Design review of a minibinder against a Paenibacillus polymyxa NUDIX protein

Target, a NUDIX domain-containing protein from Paenibacillus polymyxa: MSFFTEEEMYLEPNAALIFAYYDAQLIFTHHRRRGWELPGGKREFGESILQTAIRELYEETGGEAERIEPIAQYVGYENDKVNFVKTVFIAMVAKIGKPINNNETDYIKLVYDPPTANEILENDEFSILLKDRVYELALNLCKDHRYSQIKKSERRGPYSAFKNK

Starting design, a 78-residue minibinder: VSAADLFTPEQRQTIRNAALDVVAETGVYDVPLPALYDEVREALVGLSDLDDLARYGYRVAARLVREHDRERRRERNR

Predicted starting complex, target first:
Amino acid sequence: MSFFTEEEMYLEPNAALIFAYYDAQLIFTHHRRRGWELPGGKREFGESILQTAIRELYEETGGEAERIEPIAQYVGYENDKVNFVKTVFIAMVAKIGKPINNNETDYIKLVYDPPTANEILENDEFSILLKDRVYELALNLCKDHRYSQIKKSERRGPYSAFKNK
Amino acid sequence: VSAADLFTPEQRQTIRNAALDVVAETGVYDVPLPALYDEVREALVGLSDLDDLARYGYRVAARLVREHDRERRRERNR
Repeated sequence: MSFFTEEEMYLEPNAALIFAYYDAQLIFTHHRRRGWELPGGKREFGESILQTAIRELYEETGGEAERIEPIAQYVGYENDKVNFVKTVFIAMVAKIGKPINNNETDYIKLVYDPPTANEILENDEFSILLKDRVYELALNLCKDHRYSQIKKSERRGPYSAFKNK
Repeated sequence: VSAADLFTPEQRQTIRNAALDVVAETGVYDVPLPALYDEVREALVGLSDLDDLARYGYRVAARLVREHDRERRRERNR
């Protein structure tokens, strides 16, 4: 496994993982078969990875991103070959609607104090996909990022370059 | 009347994708996406062809993102 924070190290991604925050709370999605995990999924034909992240977030949580940016890339290997390349995003969510057209996930939850990696390992309700080092490494990056810290009462309106310019 | 109401869901998605492509290609990620979508849609009122919406949507978004980036840099440097 390789984990990169510098964009010059990034490979061509084929999947996205999103640490999405609403009112300074991390959004988890419940996969019917795997348990609690974070929004994410594979890139579809013709998509950019940013489009993938926006789509998967909306489909699985109903979340509409206010702001979103990549923070890392995670490369998985199988038999010494690249198996997947996942771009990790942080998002600040403006609005949570109803998820659409998603037969794989059923619930969301908002978590103010996200579980530690050890707490996830010890709890069978969490997806096997969270039981690696990516969650811990990416969560540490998110803790210092302003998107994880802004509550709804503290949010400002659109930036002046758009509506008020 | 909102500019969003003048477009179909497919047209709105095409416009959003054009704006997102600008963000991804420029690397100017700290952009208020709902506001960006609204501004691009307003600039494209009257167009209906999906290829035109994608192409002109990209151009409009590129200008708006450039202006946003310039303003953000001035705020950071004060």

The starting design met the target in three places. Its first helix lay against target L50, Q51 and I54. The following loop and the start of its second helix ran along the target strand from E66 to P70, with binder D30 also reaching target R146 and Y147. Its third helix touched target F162 through binder L64.

Every structure and every effect on binding here came from computation, so each is a plausible estimate and none was measured. Each step applied mutations to the template, meaning the best design up to that point. All mutations were in the binder.

Step 1 made Y56K, and owing to it the complex was predicted to weaken. Position 56, in the third helix, had no lasting contact with the target as either tyrosine or lysine. Elsewhere, binder D30 lost its backbone hydrogen bond to target R67, which suggested an indirect effect on how the loop sat. The template was unchanged.

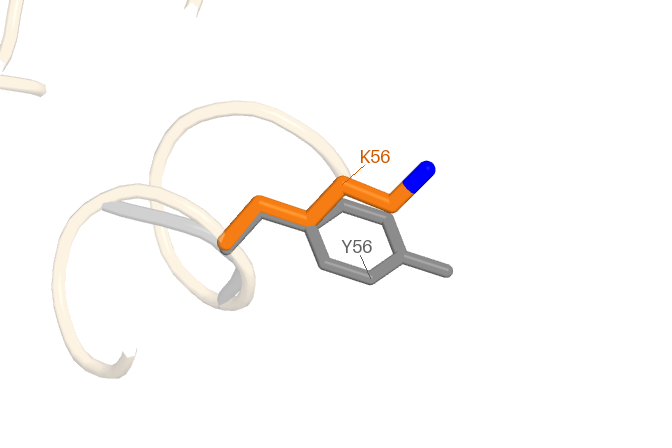
Y56K, with no target residue near enough to draw; close-ups show the old side chain in gray, the new one in orange and target residues in blue. Here and below, any dashes link polar atoms that lie close in one sampled model; the text follows the consensus of the predictions, so the two can differ.

Step 2 introduced D21S+L36P+E39R, which seemed highly unfavorable to predicted binding. No reliable bound arrangement emerged. Binder D21 had hydrogen-bonded to target Q51, while in the second helix L36 had made no regular contact and E39 had only grazed target F162. Serine has a shorter reach than aspartate and proline tends to break helices, so either might have contributed. The set was dropped.

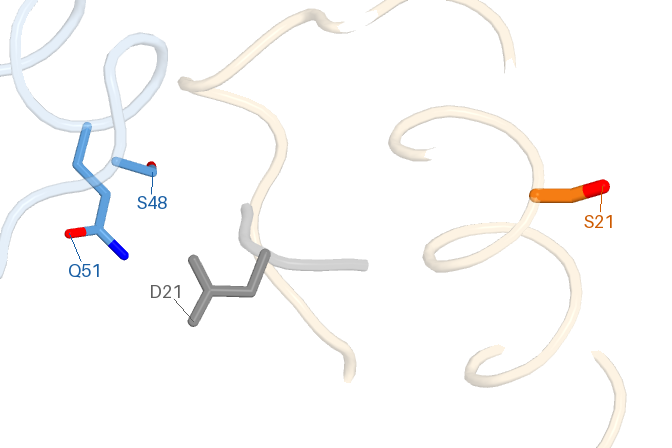
D21S beside target S48 and Q51, with the variant laid onto the template's pose.

Step 3 tried N17R+L33I+A35L, and modelled binding fell sharply. The binder could not be placed with any certainty. Its N17 had rested against target Q51, L33 had shared a backbone-to-backbone hydrogen bond with target E66, and A35 had stayed clear. Isoleucine branches close to the main chain and may have disturbed that backbone pairing, although the three mutations were not tested separately. None was kept.

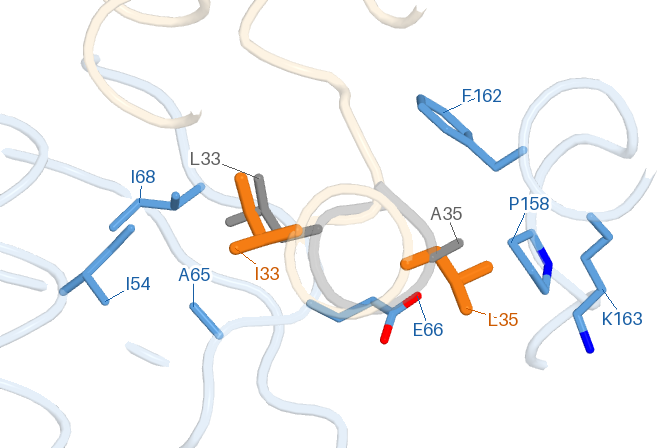
L33I and A35L near target I54, A65, E66, I68 and F162.

In step 4, the binder bearing R70L was predicted to stick to the target about as well as the template. Neither side chain at this third-helix position engaged the target consistently, which fitted the indifference to losing a charge there. R70 stayed.

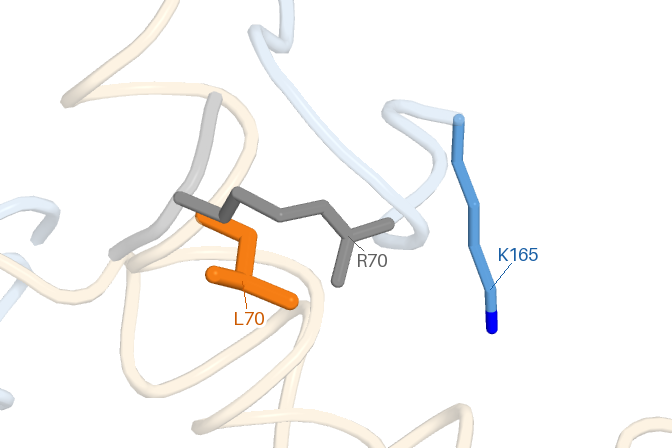
R70L with target K165.

Carrying D30E+A35N+H68Q in step 5, the modelled complex appeared far less stable than the template, and its geometry was uncertain. Binder D30 had formed salt bridges with target R67 and R146 and hydrogen bonds with target R67 and Y147. Binder A35 had been out of contact, and H68 had just brushed target A161. Glutamate keeps the charge but adds a carbon, so it may have overshot a closely fitted site; the other mutations could also have been responsible. The template stood.

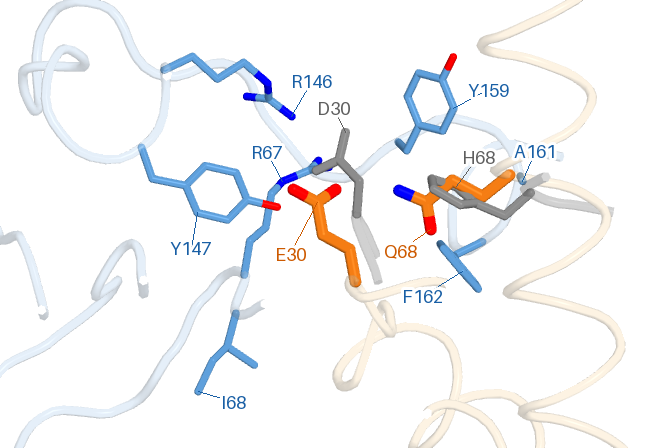
D30E and H68Q near target R67, R146, Y147, A161 and F162, with the variant overlaid on the template's pose.

In step 6, the R41Y variant was predicted to associate with the target more readily than the template. Neither arginine nor tyrosine at this second-helix position held a contact with the target, so the contacts did not explain the gain. An effect on the binder's own fold was one possibility. R41Y entered the template.

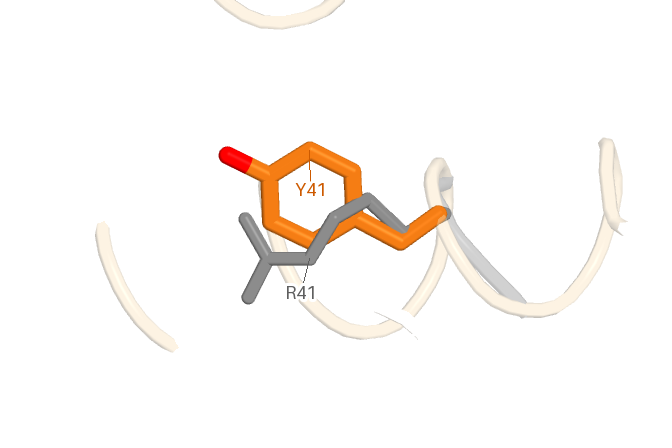
R41Y, with no target residue within drawing range.

Step 7 made L33V+E39K+E42Y, owing to which the complex was predicted to weaken greatly, leaving no dependable binding mode. In the new template, binder E39 lay against target F162 and K163 and hydrogen-bonded to the target backbone from F162 to N164. Lysine cannot accept hydrogen bonds as a carboxylate does, and it would bring like charge toward target K163. Valine again put a β-branched residue at binder position 33, opposite target E66, while E42 had made no contact. Either of the first two changes could have mattered, and the set was discarded.

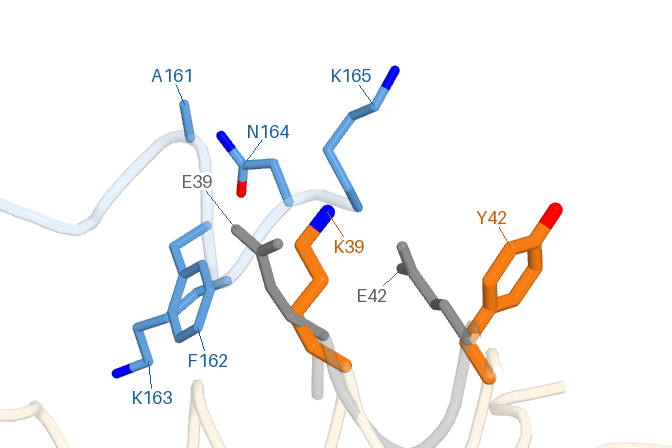
E39K and E42Y beside the target stretch from A161 to K165.

Step 8 placed D21N+A24E+P32S in the template, and the combination seemed favorable to predicted binding. Binder N21 kept the hydrogen bond to target Q51 that aspartate had made. Binder E24 still leaned on target L50, as alanine had, and added hydrogen bonds to target S48 and the L50 backbone. Those target residues lie at the start of a helix, where exposed backbone amides often welcome a carboxylate. Binder S32 traded proline's contacts with target R67, Y159 and F162 for a hydrogen bond to target E66. The new polar contacts plausibly helped, though no mutation could be credited alone. All three were carried forward.

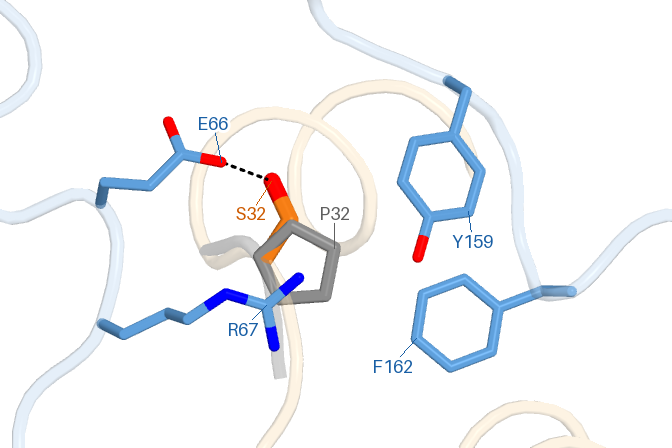
P32S among target E66, R67, Y159 and F162.

Step 9 tried E24F, and binding dropped in the model. The ring lay across target S48, I49 and L50 but could not make glutamate's hydrogen bonds. Binder N21 picked up a hydrogen bond to target S48, and binder E39 lost touch with target K163. This single mutation suggested that polar pairing at position 24 was worth more than extra hydrophobic surface. E24 was retained.

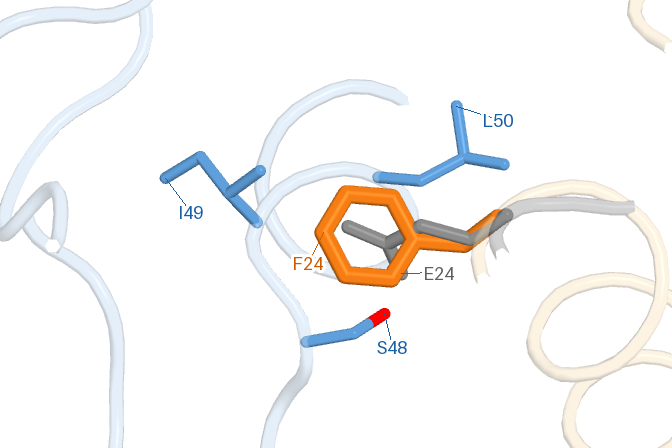
E24F against target S48, I49 and L50.

In step 10, the binder bearing D30P+A35P+V40I was expected to stick far worse than the template, and no trustworthy placement was found. Proline at 30 removed the charge that had paired with target R67 and R146. A second proline, in the second helix, replaced A35, which had skimmed target Y159 and F162. Binder V40 had been away from the interface. The prolines were the likelier culprits, and the variant was set aside.

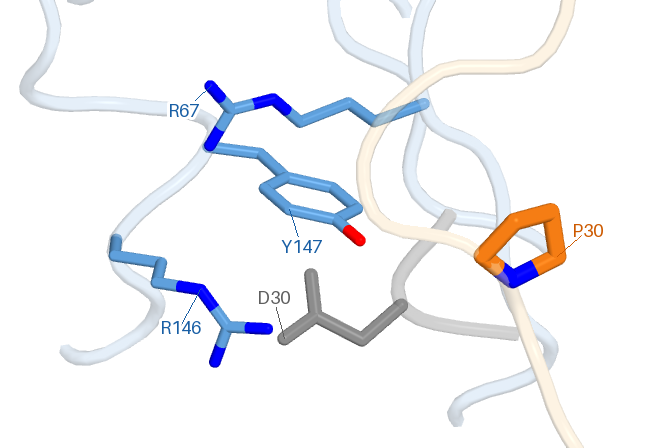
D30P with target R67, R146 and Y147.

Carrying V23W+S32W+H68I in step 11, the predicted complex appeared much less stable than the template, with its arrangement unresolved. Binder V23 had nestled against target L50, S32 had hydrogen-bonded to target E66, and H68 had rested on target F162. Tryptophans in place of two small interface residues may simply have lacked room. Nothing was adopted.

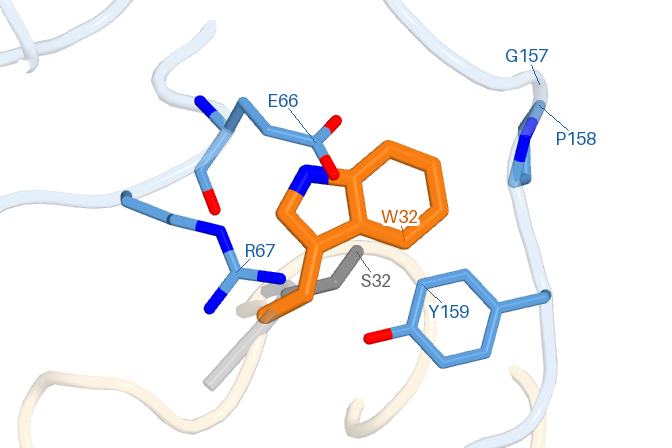
S32W near target E66, R67 and Y159, with the variant superimposed on the template's pose.

In step 12, the L20E+L36I+H68Y variant was predicted to associate far less readily than the template. Binder L20 had covered target L50, Q51 and I54; glutamate kept Q51 and I54 but lost L50. Binder L36 and H68 had both touched target F162, and neither replacement did. Binder N17 also stopped leaning on target Q51, and binder E39 on target K163. A hydrogen bond gained between binder D30 and target Y147 apparently could not offset the thinner cover over both hydrophobic patches. The template was kept.

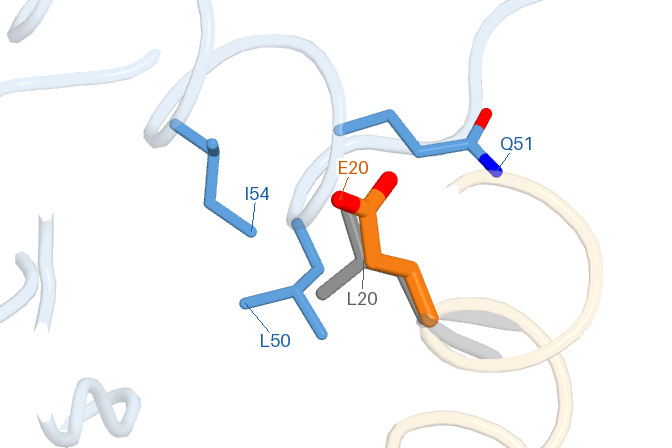
L20E facing target L50, Q51 and I54.

Step 13 made L36E+E67L+H68R, and owing to these the complex was computed to weaken severely. The model settled on no credible complex. Binder L36 and H68 had flanked target F162, whereas binder E67 had not engaged the target. Putting charged side chains around that nonpolar ring was a plausible cause, and the mutations were rejected.

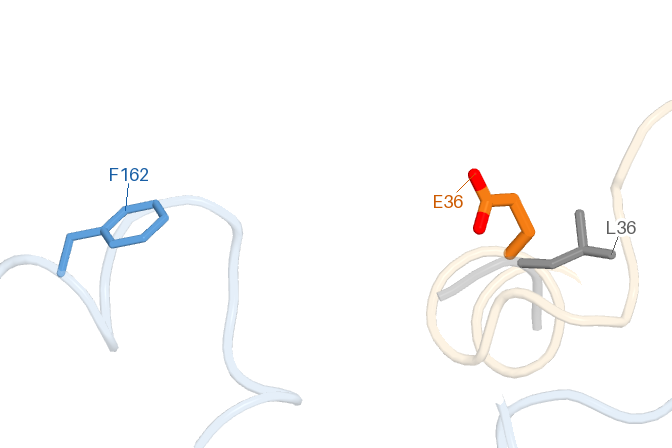
L36E next to target F162.

Step 14 introduced N17D+N21E+E67D, which seemed strongly unfavorable to computed binding. Binder D17 preserved asparagine's contact and backbone hydrogen bond with target Q51, but E21 gave up its hydrogen bond and scarcely reached that residue. Binder position 67 remained out of contact, and binder E39 lost target K163. These changes seemed modest for so large a drop; crowding new negative charges beside binder E24 may have added to it. The template did not change.

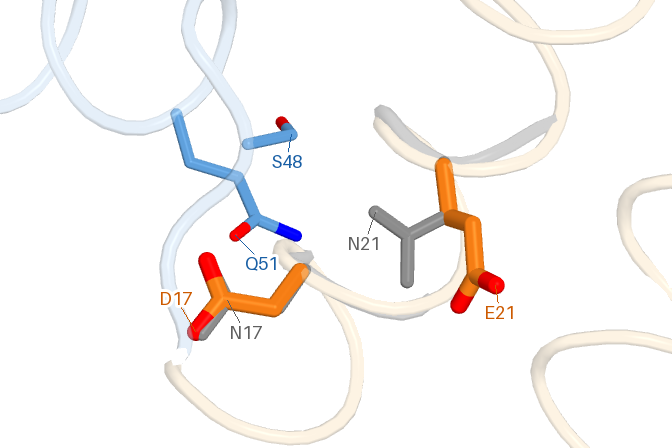
N17D and N21E near target S48 and Q51.

Step 15 tried S32Y+L33H+E67S, and predicted binding fell steeply, with no well-defined bound state. Binder S32 and L33 had both held target E66, the latter through its backbone, while binder E67 had made no contact. As in step 11, a large ring at 32 accompanied the loss of a defined complex, hinting at limited space along the strand. These mutations went no further.

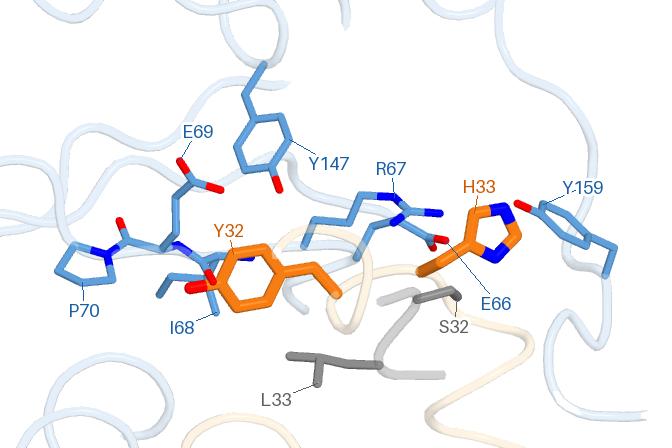
S32Y and L33H along target E66 to P70, with the variant laid onto the template's pose.

In step 16, the binder bearing N17Q+E39D+E67D was predicted to stick worse than the template. Binder Q17 still touched target Q51 but lacked the backbone hydrogen bond. The shorter D39 left target F162 and K163 and only glanced off target Y159, while D67 stayed clear. Hydrogen bonds from binder N21 to target Q51 and from binder E24 to the target L50 backbone also disappeared. Side-chain length thus seemed to matter even with the chemistry conserved. The set was not kept.

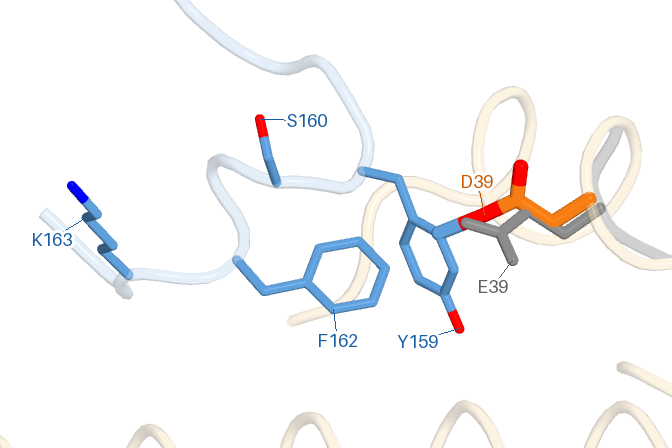
E39D near target Y159, S160, F162 and K163.

Carrying T26S+V40I+Y56K in step 17, the modelled complex appeared more stable than the template. These positions, one in each helix, had no persistent target contact before or after. Binder E24 even lost its hydrogen bond to the target L50 backbone, and binder E39 its contact with target K163, so the interface offered no explanation. Y56K alone had been predicted to hurt in step 1, so its effect either depended on context or was outweighed here. All three joined the template.

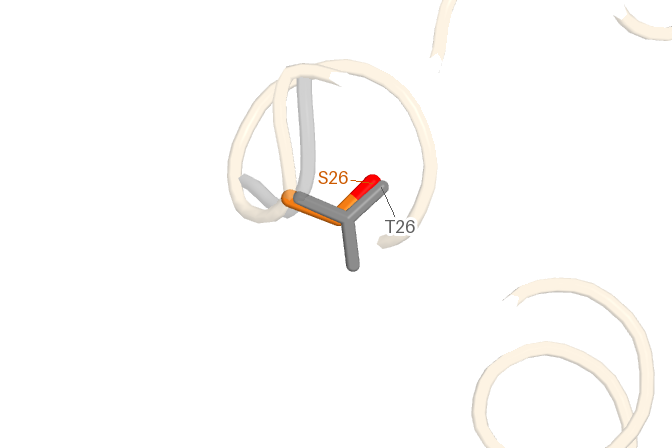
T26S, with no target residue close enough to show.

In step 18, the F7Y+N21D+Y41L variant was predicted to associate less readily than the template. Binder D21 hydrogen-bonded to target Q51 just as asparagine had, and binder positions 7 and 41 stayed off the target, so the contacts left the decline unexplained. Losing Y41, favorable by itself in step 6, may have contributed. The variant was dropped.

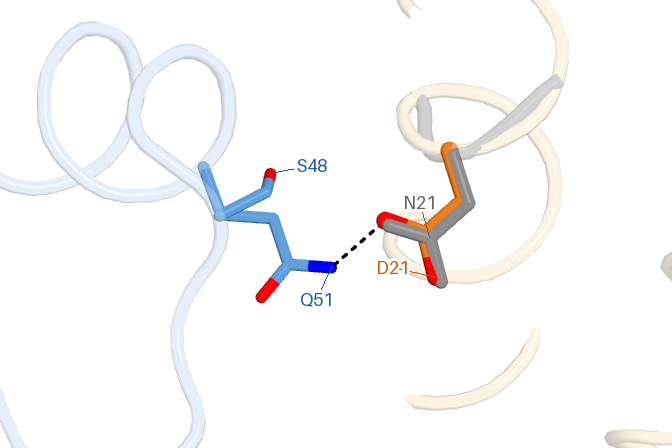
N21D beside target S48 and Q51.

The best design overall was the template from step 17, carrying D21N+A24E+T26S+P32S+V40I+R41Y+Y56K. It was predicted to bind far better than the start, with a confidently modelled interface.

Final design: VSAADLFTPEQRQTIRNAALNVVEESGVYDVSLPALYDEIYEALVGLSDLDDLARKGYRVAARLVREHDRERRRERNR

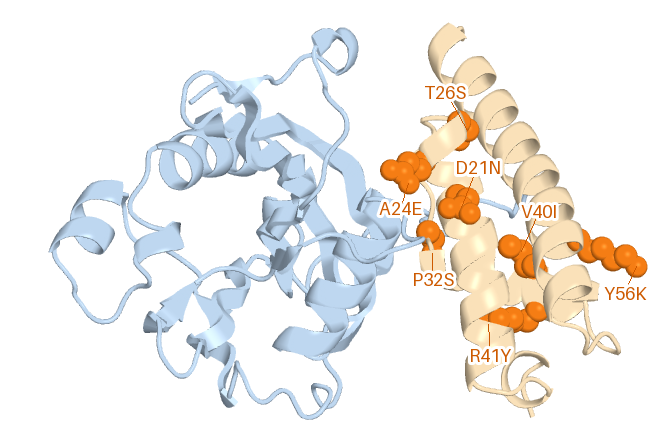
The whole final complex, with the target in pale blue, the binder in pale orange and side chains that differ from the start as orange spheres.

The predictions favored a binder that combined nonpolar cover with polar groups of the right reach. At target L50, Q51 and I54, they favored hydrophobic binder L20 and V23, with N17 and N21 hydrogen-bonding to Q51. Binder E24, which bonded to target S48, was preferred to an aromatic ring. Along the target strand, they favored binder D30 between target R67 and R146, a small hydrogen-bonding S32 and the L33 backbone at target E66, with binder Y29 and P34 resting alongside. Target F162 was enclosed by binder A35, L36, E39, L64 and H68. Away from the interface, binder Y41 was favored for reasons the contacts did not reveal.

The predictions disfavored variants with new charges at binder positions 20, 36 or 68, bulky rings at 23 or 32, prolines at 35 or 36, and any tested replacement of D30, L33 or E39. Most of these came in combinations, so they stand as cautions about each region more than verdicts on single residues.